Side-chain swaps in an antibody against a tetratricopeptide repeat protein

The site on this tetratricopeptide repeat-containing protein from Gammaproteobacteria poses a problem of mixed chemistry. Its helices and loops place acidic and basic side chains close together, among glutamines, leucines and a proline. A binder, here an antibody Fv, has to cover the nonpolar patches while accommodating both kinds of charge. All structures and binding effects described here, however plausible, are computed and have not been measured.

Target sequence: MIWDKKLNAVVLGLLLLSGCALGPERAAAPDETATATGESEVLLQEAFAEAVVLMENGDTDEARRRFEQMALQHPQRTGPLVNLGVLAFQTGETELAQARFKEVLALNPEHPVALNHLGVIARNAGDFPTAEQRYREALAANPEYLPALLNLAFLLDIYLGEPGQALPLYEQYKALATEPDPKLEDWIFDAKNRI

Starting design: VH: QVKLVESGGGVVQPGRSLRLSCEASGFTFNDDEMHWVRQAPGKGLEWVAVIGFDGSDKYYADSVKGRFTISRDNSKNTVFMQMDSLRAEDTAVYYCHRLGYEYDQLLSYWGQGTLVTVSS VL: DIQMTQSPSTLSASVGDRVTITCRASQFIADNLAWYQQKPGKAPKLLIYKASNLASGVPSRFSGSGSETHFTLTISSLQPDDVATYYCQELFNQARTFGQGTKVEIK

A model of the two together, with the target as the first chain:
């Protein structure tokens, strides 16, 4: 049926968007203390960049090993833990992914990538109140965080039956995205028809 | 087979120095952090120092800061600890300890220990 | 530095008993806790890492639980080979602090 096929495509799109939101915390340089400058920071950033390349090339096992080693040596840094969470999520290890993202939140309660992924995990488990809370927390931390905007819009529109609340979020995503999903106009059109 | 061998222990007077070595074999040394852990006779384990795989991340227990220096030479698969201004409370068996992930498991290897006795 | 406090200091139990050892951290360490077993005259052996993961070759009667600041090591059915001193270690801070140890004996 056309609606069932469309809902399936939206659900798959949400999962793929969450997985494709792999912008690892690489660009957020590790926080330094007053004494944590120089060669040690450069070497950490190089090791992190190498692990990201392995991850992007599909060398998942070696990427995981390298992120695990970095987390052991730098246990108060969120970057390695975020990427371990993303890797676990992509391989279907949902409980492990959840544990890693919760560990990230224990270090930084406002981490938008971790909040967003916990939202996706909650939605996939049917816990829509928790999913909404996590997406809104991610947007409170970063109002322009595109994955959480779209995920919240989908949750409201498709799972909670509130397309009137979803529509402004779709429009905000449209205004901010430089390369929006090709189906975005279809989602906006369909949400308007459901109001 | 992974093996760690400590050396350089002995009997010294307070205020003197010793240099401990830990030579590793059976693995590639460049990915693992290396630790020194000591155990005074009849006492528990005390972590002393750690050095990261790149040799620049070094941390020390408060009891040894400013007196002990950890280093590594990855070309020789060796970790060192320079112990200066030794005190009687530094008397212990000193273990070299390797920690590192292989795949999704944390691996832990210990040497046999080397005894340091600081007495007058 | 993080303070790691083990309880009890000494534990005496019969073969087959369930044994529980606790470890408390003075601050949050997530699940970054390891447990070690040390027999007299020998180097320590890793039992548990990340609070609950069983290390390779460790008998399944050993298990770990807990998170944040409160952790337990459990031996479901004490065996004579389990007579040893047990240590927790935090792997969260730069200083990788051990607990003071728990000596387990057979009655």
């Amino acid at each position: 049926m056309i609606w069932d096929k469309k809902l399936n495509a939206v659900v798959l799109g949400l999962l793929l968007l969450s997985g494709c939101a792999l912008g690892p915390e690489r660009a957020a340089a590790p926080d330094e203390t007053a004494t944590a400058t120089g060669e040690s920071e450069v070497l950490l950033q190089e090791a992190f960049a190498e692990a990201v390349v392995l991850m992007e090339n599909g060398d998942t096992d070696e990427a995981r090993r390298r992120f695990e080693q970095m987390a052991l040596q730098h246990p108060q840094r969120t970057g390695p833990l975020v990427n371990l969470g993303v890797l676990a999520f992509q391989t279907g290890e949902t409980e492990l992914a959840q544990a890693r993202f919760k560990e990230v939140l224990a270090l930084n309660p406002e981490h938008p990538v971790a909040l967003n992924h916990l939202g996706v995990i909650a939605r996939n488990a049917g816990d829509f109140p928790t999913a909404e809370q996590r997406y809104r927390e991610a947007l409170a931390a970063n109002p322009e965080y595109l994955p959480a905007l779209l995920n919240l819009a989908f949750l409201l529109d498709i799972y909670l039956g509130e397309p009137g609340q979803a529509l402004p979020l779709y429009e905000q995503y449209k205004a901010l995205a430089t390369e929006p999903d090709p189906k975005l106009e279809d989602w906006i059109f369909d949400a308007k028809n459901r109001i | 087979q992974v093996k760690l061998v400590e050396s350089g222990g002995g009997v010294v007077q307070p205020g003197r120095s010793l240099r401990l070595s830990c030579e590793a074999s059976g693995f590639t040394f460049n990915d693992d952090e290396m630790h020194w852990v000591r155990q005074a006779p009849g006492k528990g384990l005390e972590w002393v120092a750690v050095i990261g795989f790149d040799g620049s991340d070094k941390y020390y227990a408060d009891s040894v800061k400013g007196r002990f220096t950890i280093s590594r030479d990855n070309s020789k698969n060796t970790v060192f600890m320079q112990m200066d201004s030794l005190r009687a409370e530094d008397t212990a068996v000193y273990y070299c300890h390797r920690l590192g992930y292989e795949y999704d498991q944390l691996l832990s290897y210990w040497g046999q220990g080397t005894l340091v006795t600081v007495s007058s | 530095d993080i303070q790691m406090t083990q309880s009890p200091s000494t534990l005496s139990a019969s073969v087959g008993d369930r044994v529980t050892i606790t470890c408390r951290a003075s601050q949050f360490i997530a699940d970054n806790l390891a447990w070690y077993q040390q027999k007299p005259g020998k180097a320590p052996k890793l039992l548990i890492y990340k609070a609950s993961n069983l290390a390779s070759g460790v008998p399944s009667r050993f298990s770990g639980s807990g998170s944040e600041t409160h952790f337990t090591l459990t031996i479901s059915s004490l065996q004579p080979d389990d007579v040893a001193t047990y240590y927790c270690q935090e792997l969260f801070n730069q200083a990788r602090t051990f607990g003071q140890g728990t000596k387990v004996e057979i009655k």

Residues are numbered sequentially along each chain, not by an antibody convention. Each variant is compared with the baseline, the best design up to that point.

Variant 1. Light-chain lysine 50 to threonine replaces a CDR-L2 residue that lies near a like charge, target Arg100. The variant comes out far behind in the prediction and has no reliable docking arrangement. Removing an apparent repulsion is therefore not enough. The lysine may support the neighboring loops, but its contacts do not explain the loss.

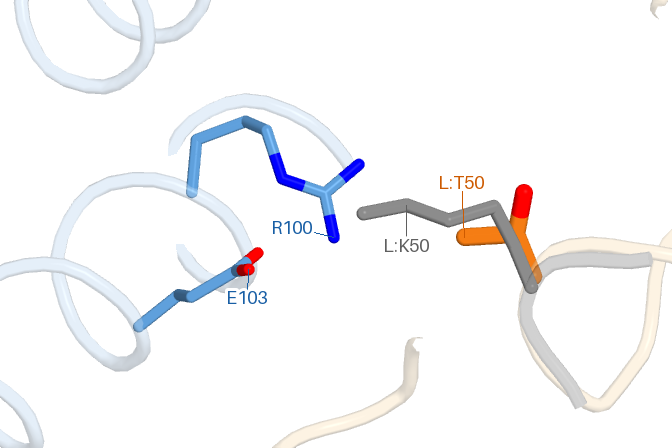
Light-chain lysine 50 to threonine near target Arg100 and Glu103, with the old side chain gray, the new one orange and target residues blue. These views use one predicted model apiece and draw its polar contacts as dashes; the text counts only contacts that most of the models share.

Variant 2. Light-chain phenylalanine 92 to valine alters a CDR-L3 residue that only grazes target Pro75, Gln76 and Leu107. The swap is predicted to be very harmful, leaving the complex without a credible geometry. A short, branched side chain may be unable to reach across this part of the surface.

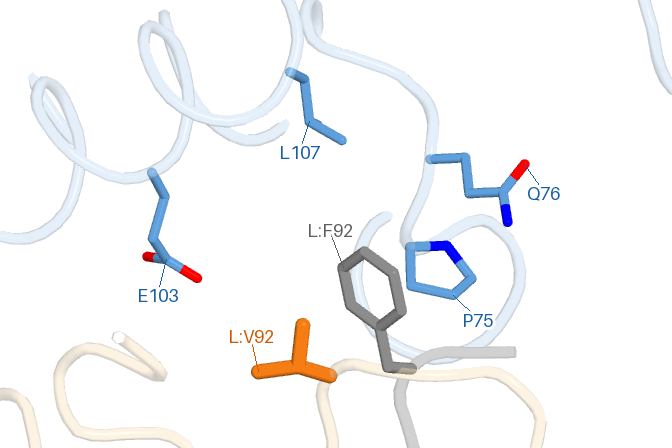
Light-chain phenylalanine 92 to valine, with target Pro75, Gln76, Glu103 and Leu107.

Variant 3. Three light-chain swaps come together: aspartate 31 to asparagine, asparagine 93 to glycine and arginine 96 to asparagine. Asp31 lies near the like charge of target Glu103, Asn93 hydrogen-bonds to target Gln76, and Arg96 brushes target Leu72 and Gln73. The variant is far inferior by the score, and its placement is uncertain. Losing the Asn93 side chain and shortening Arg96 could outweigh any relief of repulsion, though the effects cannot be separated.

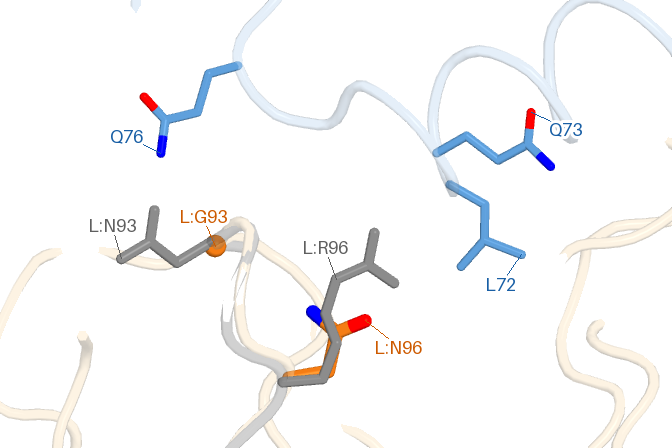
Light-chain arginine 96 to asparagine and asparagine 93 to glycine, overlaid on the earlier pose with target Leu72, Gln73 and Gln76.

Variant 4. Heavy-chain phenylalanine 53 to aspartate is paired with heavy-chain tyrosine 103 to phenylalanine. Phe53 in CDR-H2 rests against target Gln73, while Tyr103 in CDR-H3 has only slight contact with target Arg65. The pair is predicted to be harmless but brings no gain, so the baseline stays. Asp53 merely skims Gln73, and Phe103 remains marginal at Arg65. Neither the ring at 53 nor the hydroxyl at 103 seems essential in this background.

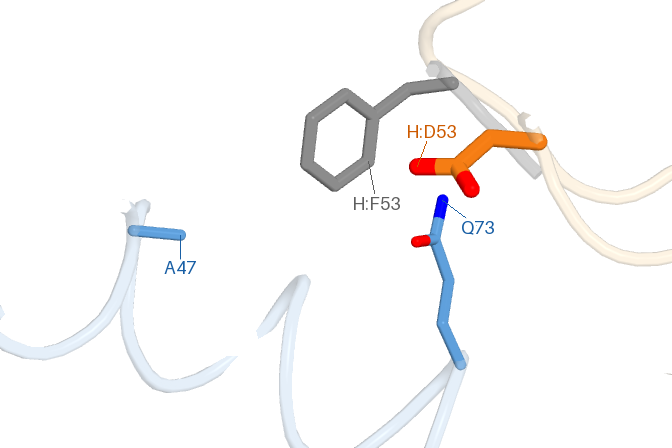
Heavy-chain phenylalanine 53 to aspartate, with target Ala47 and Gln73.

Variant 5. Heavy-chain serine 56 to asparagine accompanies light-chain phenylalanine 92 to arginine. Ser56 in CDR-H2 sits against target Ser40, and Phe92 lightly touches target Pro75, Gln76 and Leu107. This variant comes out ahead in the prediction and becomes the baseline. Asn56 makes little contact with Ser40, whereas Arg92 hydrogen-bonds to the backbone of Pro75 and lies against Leu107. Arginine plausibly suits the spot because it combines a long nonpolar stem with a hydrogen-bond donor at its tip.

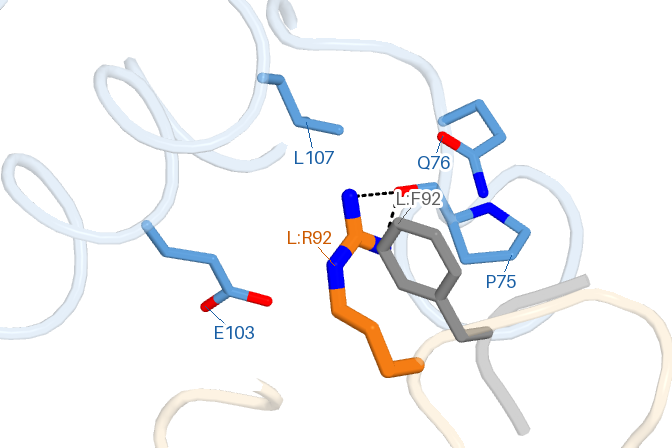
Light-chain phenylalanine 92 to arginine, with target Pro75, Gln76, Glu103 and Leu107.

Variant 6. Heavy-chain asparagine 56 to serine reverses one of those swaps, at a residue that just reaches target Ser40. By the score the two designs are about level, and the baseline keeps Asn56. The serine grazes target Thr37 and Ser40. Since this variant differs from the start only by light-chain Arg92, the preceding gain can be assigned to the arginine.

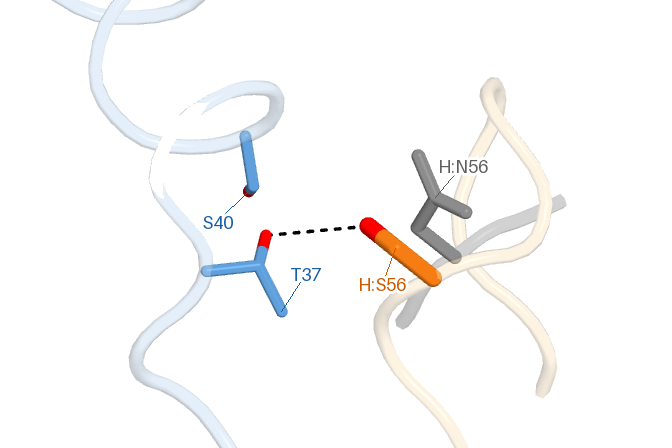
Heavy-chain asparagine 56 to serine, with target Thr37 and Ser40.

Variant 7. The swaps are heavy-chain aspartate 31 to valine, heavy-chain aspartate 32 to glycine and light-chain phenylalanine 28 to aspartate. In CDR-H1, Asp31 hydrogen-bonds through its backbone to target Gln69 and Gln73, and Asp32 bonds to Gln69. Phe28 in CDR-L1 covers target Glu103 and Ala106. The prediction puts the variant far behind, with no dependable binding mode. Glycine may loosen CDR-H1, and Asp28 would put an acid beside Glu103, but no single cause is isolated.

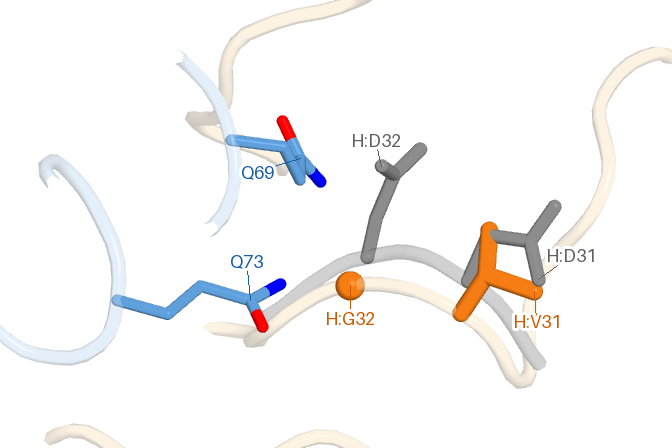
Heavy-chain aspartate 31 to valine and aspartate 32 to glycine, overlaid on the earlier pose with target Gln69 and Gln73.

Variant 8. Heavy-chain leucine 99 to serine and light-chain glutamine 94 to asparagine shorten residues that lean on target Leu72 and Pro75, respectively. Together they are predicted to be strongly harmful, and the antibody cannot be placed with confidence. Either swap, or both, may leave this nonpolar patch poorly covered.

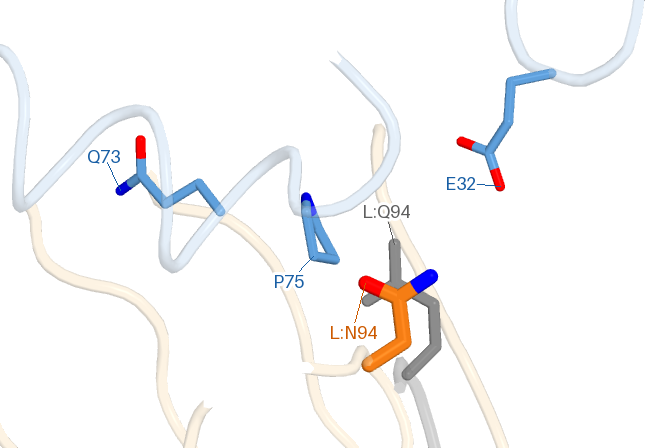
Light-chain glutamine 94 to asparagine, with target Glu32, Gln73 and Pro75.

Variant 9. Heavy-chain tyrosine 101 to glutamate joins light-chain leucine 91 to phenylalanine and light-chain asparagine 93 to glutamine. Tyr101 in CDR-H3 lies across target Glu68, Gln69 and Leu72, with a backbone hydrogen bond to Gln69. Leu91 brushes target Leu72 and Pro75, and Asn93 bonds to target Gln76. The result is much inferior by the score and lacks a trustworthy orientation. Trading a broad ring for an acid next to Glu68 is a likely liability, although the larger light-chain residues may also crowd the interface.

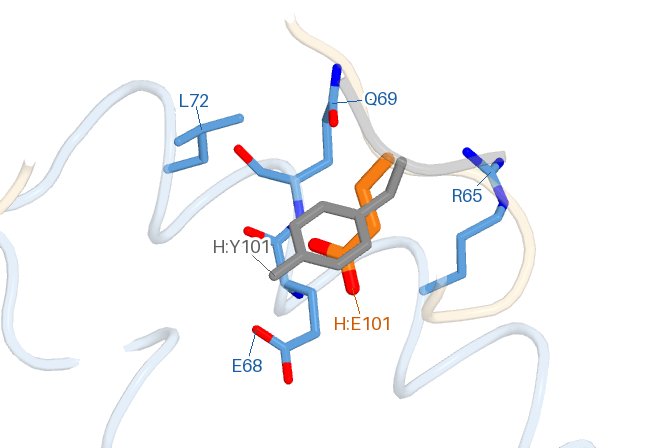
Heavy-chain tyrosine 101 to glutamate, overlaid on the earlier pose with target Arg65, Glu68, Gln69 and Leu72.

Variant 10. This set comprises heavy-chain aspartate 54 to glutamate, light-chain alanine 30 to threonine and light-chain arginine 96 to proline. Asp54 skims target Ser40 and Leu43, Ala30 sits against target Glu103, and Arg96 hydrogen-bonds to the backbone of target Leu72. The variant falls far behind in the prediction, with its docking unresolved. Proline cannot donate that hydrogen bond and may distort CDR-L3, but the other swaps could contribute.

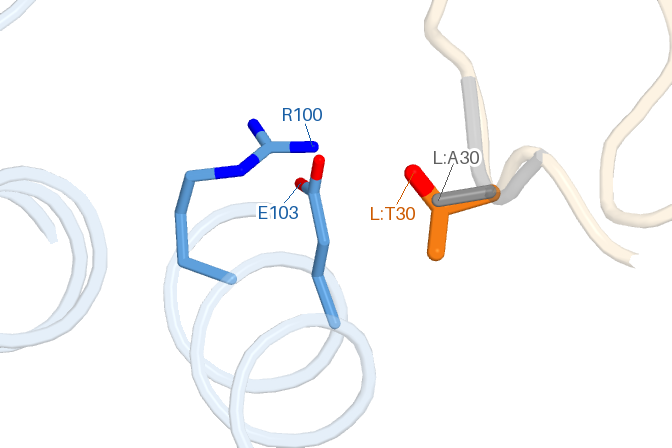
Light-chain alanine 30 to threonine, overlaid on the earlier pose with target Arg100 and Glu103.

Variant 11. Heavy-chain asparagine 56 to serine returns, with heavy-chain leucine 107 to valine and light-chain asparagine 53 to serine. Asn56 grazes target Ser40, and the other two make no consistent contact with the target. The combination is predicted to be helpful and becomes the baseline. Ser56 lightly touches target Thr37 and Ser40, while Val107 and Ser53 still make no lasting contact. Elsewhere, light-chain Arg92 settles against target Pro75, and heavy-chain Asp32 and Tyr101 lose their hydrogen bonds to target Gln69. Because Ser56 alone was neutral, the other swaps may act indirectly on loop shape, but the contacts offer no clear explanation.

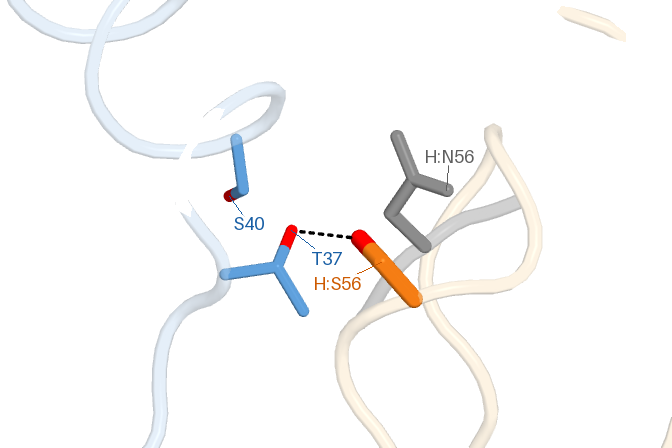
Heavy-chain asparagine 56 to serine, with target Thr37 and Ser40.

Variant 12. Heavy-chain glutamate 33 to phenylalanine changes a CDR-H1 residue that now has only slight contact with target Gln73. The variant is superior by the score and is carried forward. Phe33 packs against target Gln73 and His74. Heavy-chain Phe53 also closes onto Gln73, and heavy-chain Tyr101 rests on target Gln69 and recovers its backbone hydrogen bond there. The ring probably offers these side chains a flat surface while sparing the cost of partly burying an acid.

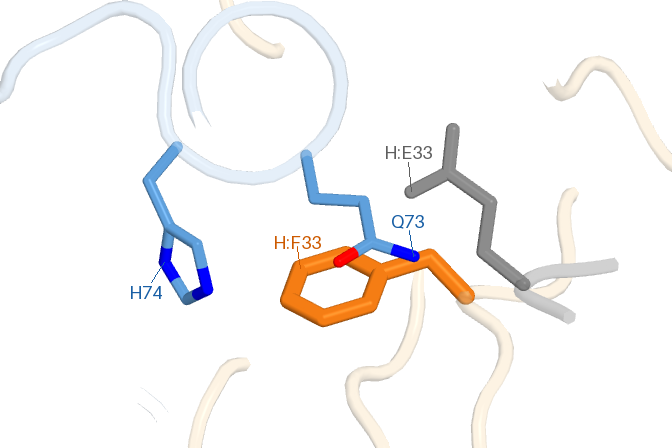
Heavy-chain glutamate 33 to phenylalanine, with target Gln73 and His74.

Variant 13. Heavy-chain aspartate 57 to leucine replaces a CDR-H2 residue that hydrogen-bonds to target Ser40. This lone swap is predicted to be severely harmful, and no convincing complex forms in the model. Leucine is similar in shape but cannot accept a hydrogen bond, suggesting that this edge of the site needs a polar partner.

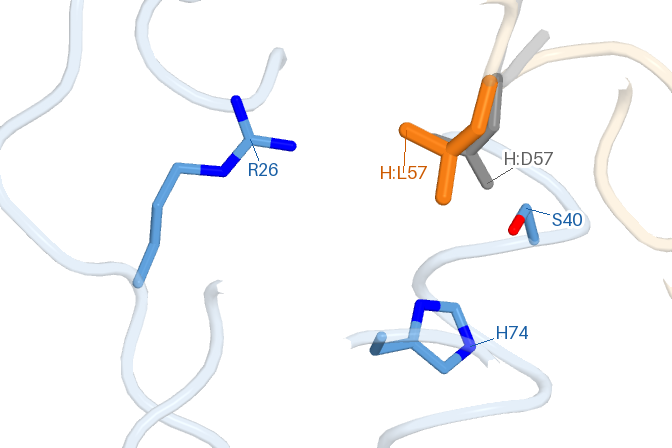
Heavy-chain aspartate 57 to leucine, overlaid on the earlier pose with target Arg26, Ser40 and His74.

Variant 14. Heavy-chain phenylalanine 33 to leucine is combined with light-chain alanine 30 to valine and light-chain arginine 92 to phenylalanine. Phe33 covers target Gln73 and His74, and Ala30 touches target Glu103. Arg92 rests on target Pro75, bonds to its backbone and now forms a salt bridge with Glu103. The variant comes out far behind in the prediction and is not kept. The antibody shifts: Leu33 meets target Leu72 and Gln73, Val30 stays against Glu103, and Phe92 contacts target Leu107. Heavy-chain Leu99 gains contact with Leu72 and heavy-chain Asp54 moves away from the like charge of target Glu39, but heavy-chain Phe53 and Tyr101 lose their packing on target Leu43 and Gln69, respectively. Undoing two earlier gains probably explains much of the loss, though the individual shares are unknown.

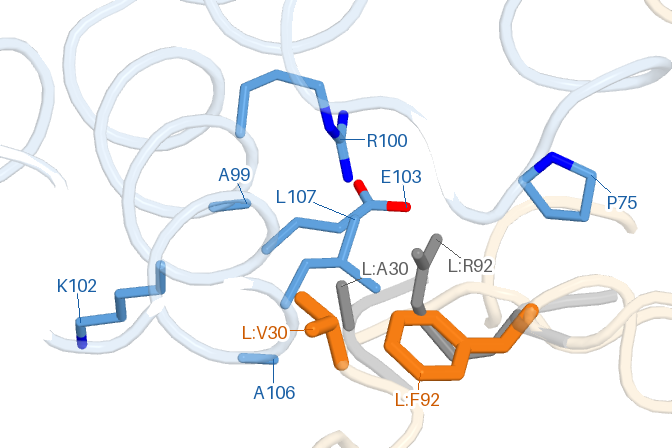
Light-chain arginine 92 to phenylalanine and alanine 30 to valine, with target Pro75, Arg100, Glu103 and Leu107 among the residues drawn.

The best design is variant 12, which is far superior to the start by the score and has a confidently predicted interface. It carries heavy-chain Phe33 and Val107 and light-chain Ser53 and Arg92, with heavy-chain position 56 back at serine.

Final design: VH: QVKLVESGGGVVQPGRSLRLSCEASGFTFNDDFMHWVRQAPGKGLEWVAVIGFDGSDKYYADSVKGRFTISRDNSKNTVFMQMDSLRAEDTAVYYCHRLGYEYDQLVSYWGQGTLVTVSS VL: DIQMTQSPSTLSASVGDRVTITCRASQFIADNLAWYQQKPGKAPKLLIYKASSLASGVPSRFSGSGSETHFTLTISSLQPDDVATYYCQELRNQARTFGQGTKVEIK

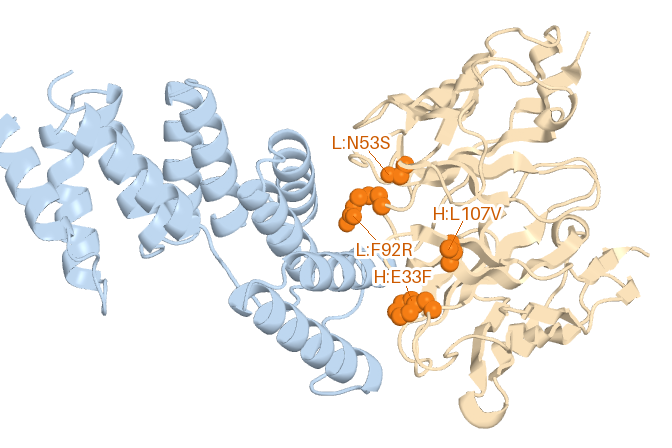
The final complex, with the target pale blue, the binder pale orange and side chains that differ from the start as orange spheres.

The predictions favor a binder that covers the target stretch from Glu68 to Gln76 with rings and well-placed hydrogen bonds. The best-supported choices are an aromatic residue at heavy-chain 33 against target Gln73 and His74, arginine at light-chain 92 between target Pro75 and Glu103, and an acceptor such as aspartate at heavy-chain 57 for target Ser40. Heavy-chain Tyr101 and light-chain Asn93, Gln94 and Arg96 also appear worth keeping, although they are changed only in combinations. Around this core, the final model pairs heavy-chain Asp104 with target Arg64 and Arg65, light-chain Asp31 with target Arg100, and light-chain Glu68 with target Lys102. Heavy-chain 56 accepts either serine or asparagine.

The predictions disfavor valine at light-chain 92, a nonpolar residue at heavy-chain 57, and sets of swaps that strip central contacts or put acids beside the target's glutamates. They also caution against removing a residue merely because it sits near a like charge, as light-chain Lys50 does.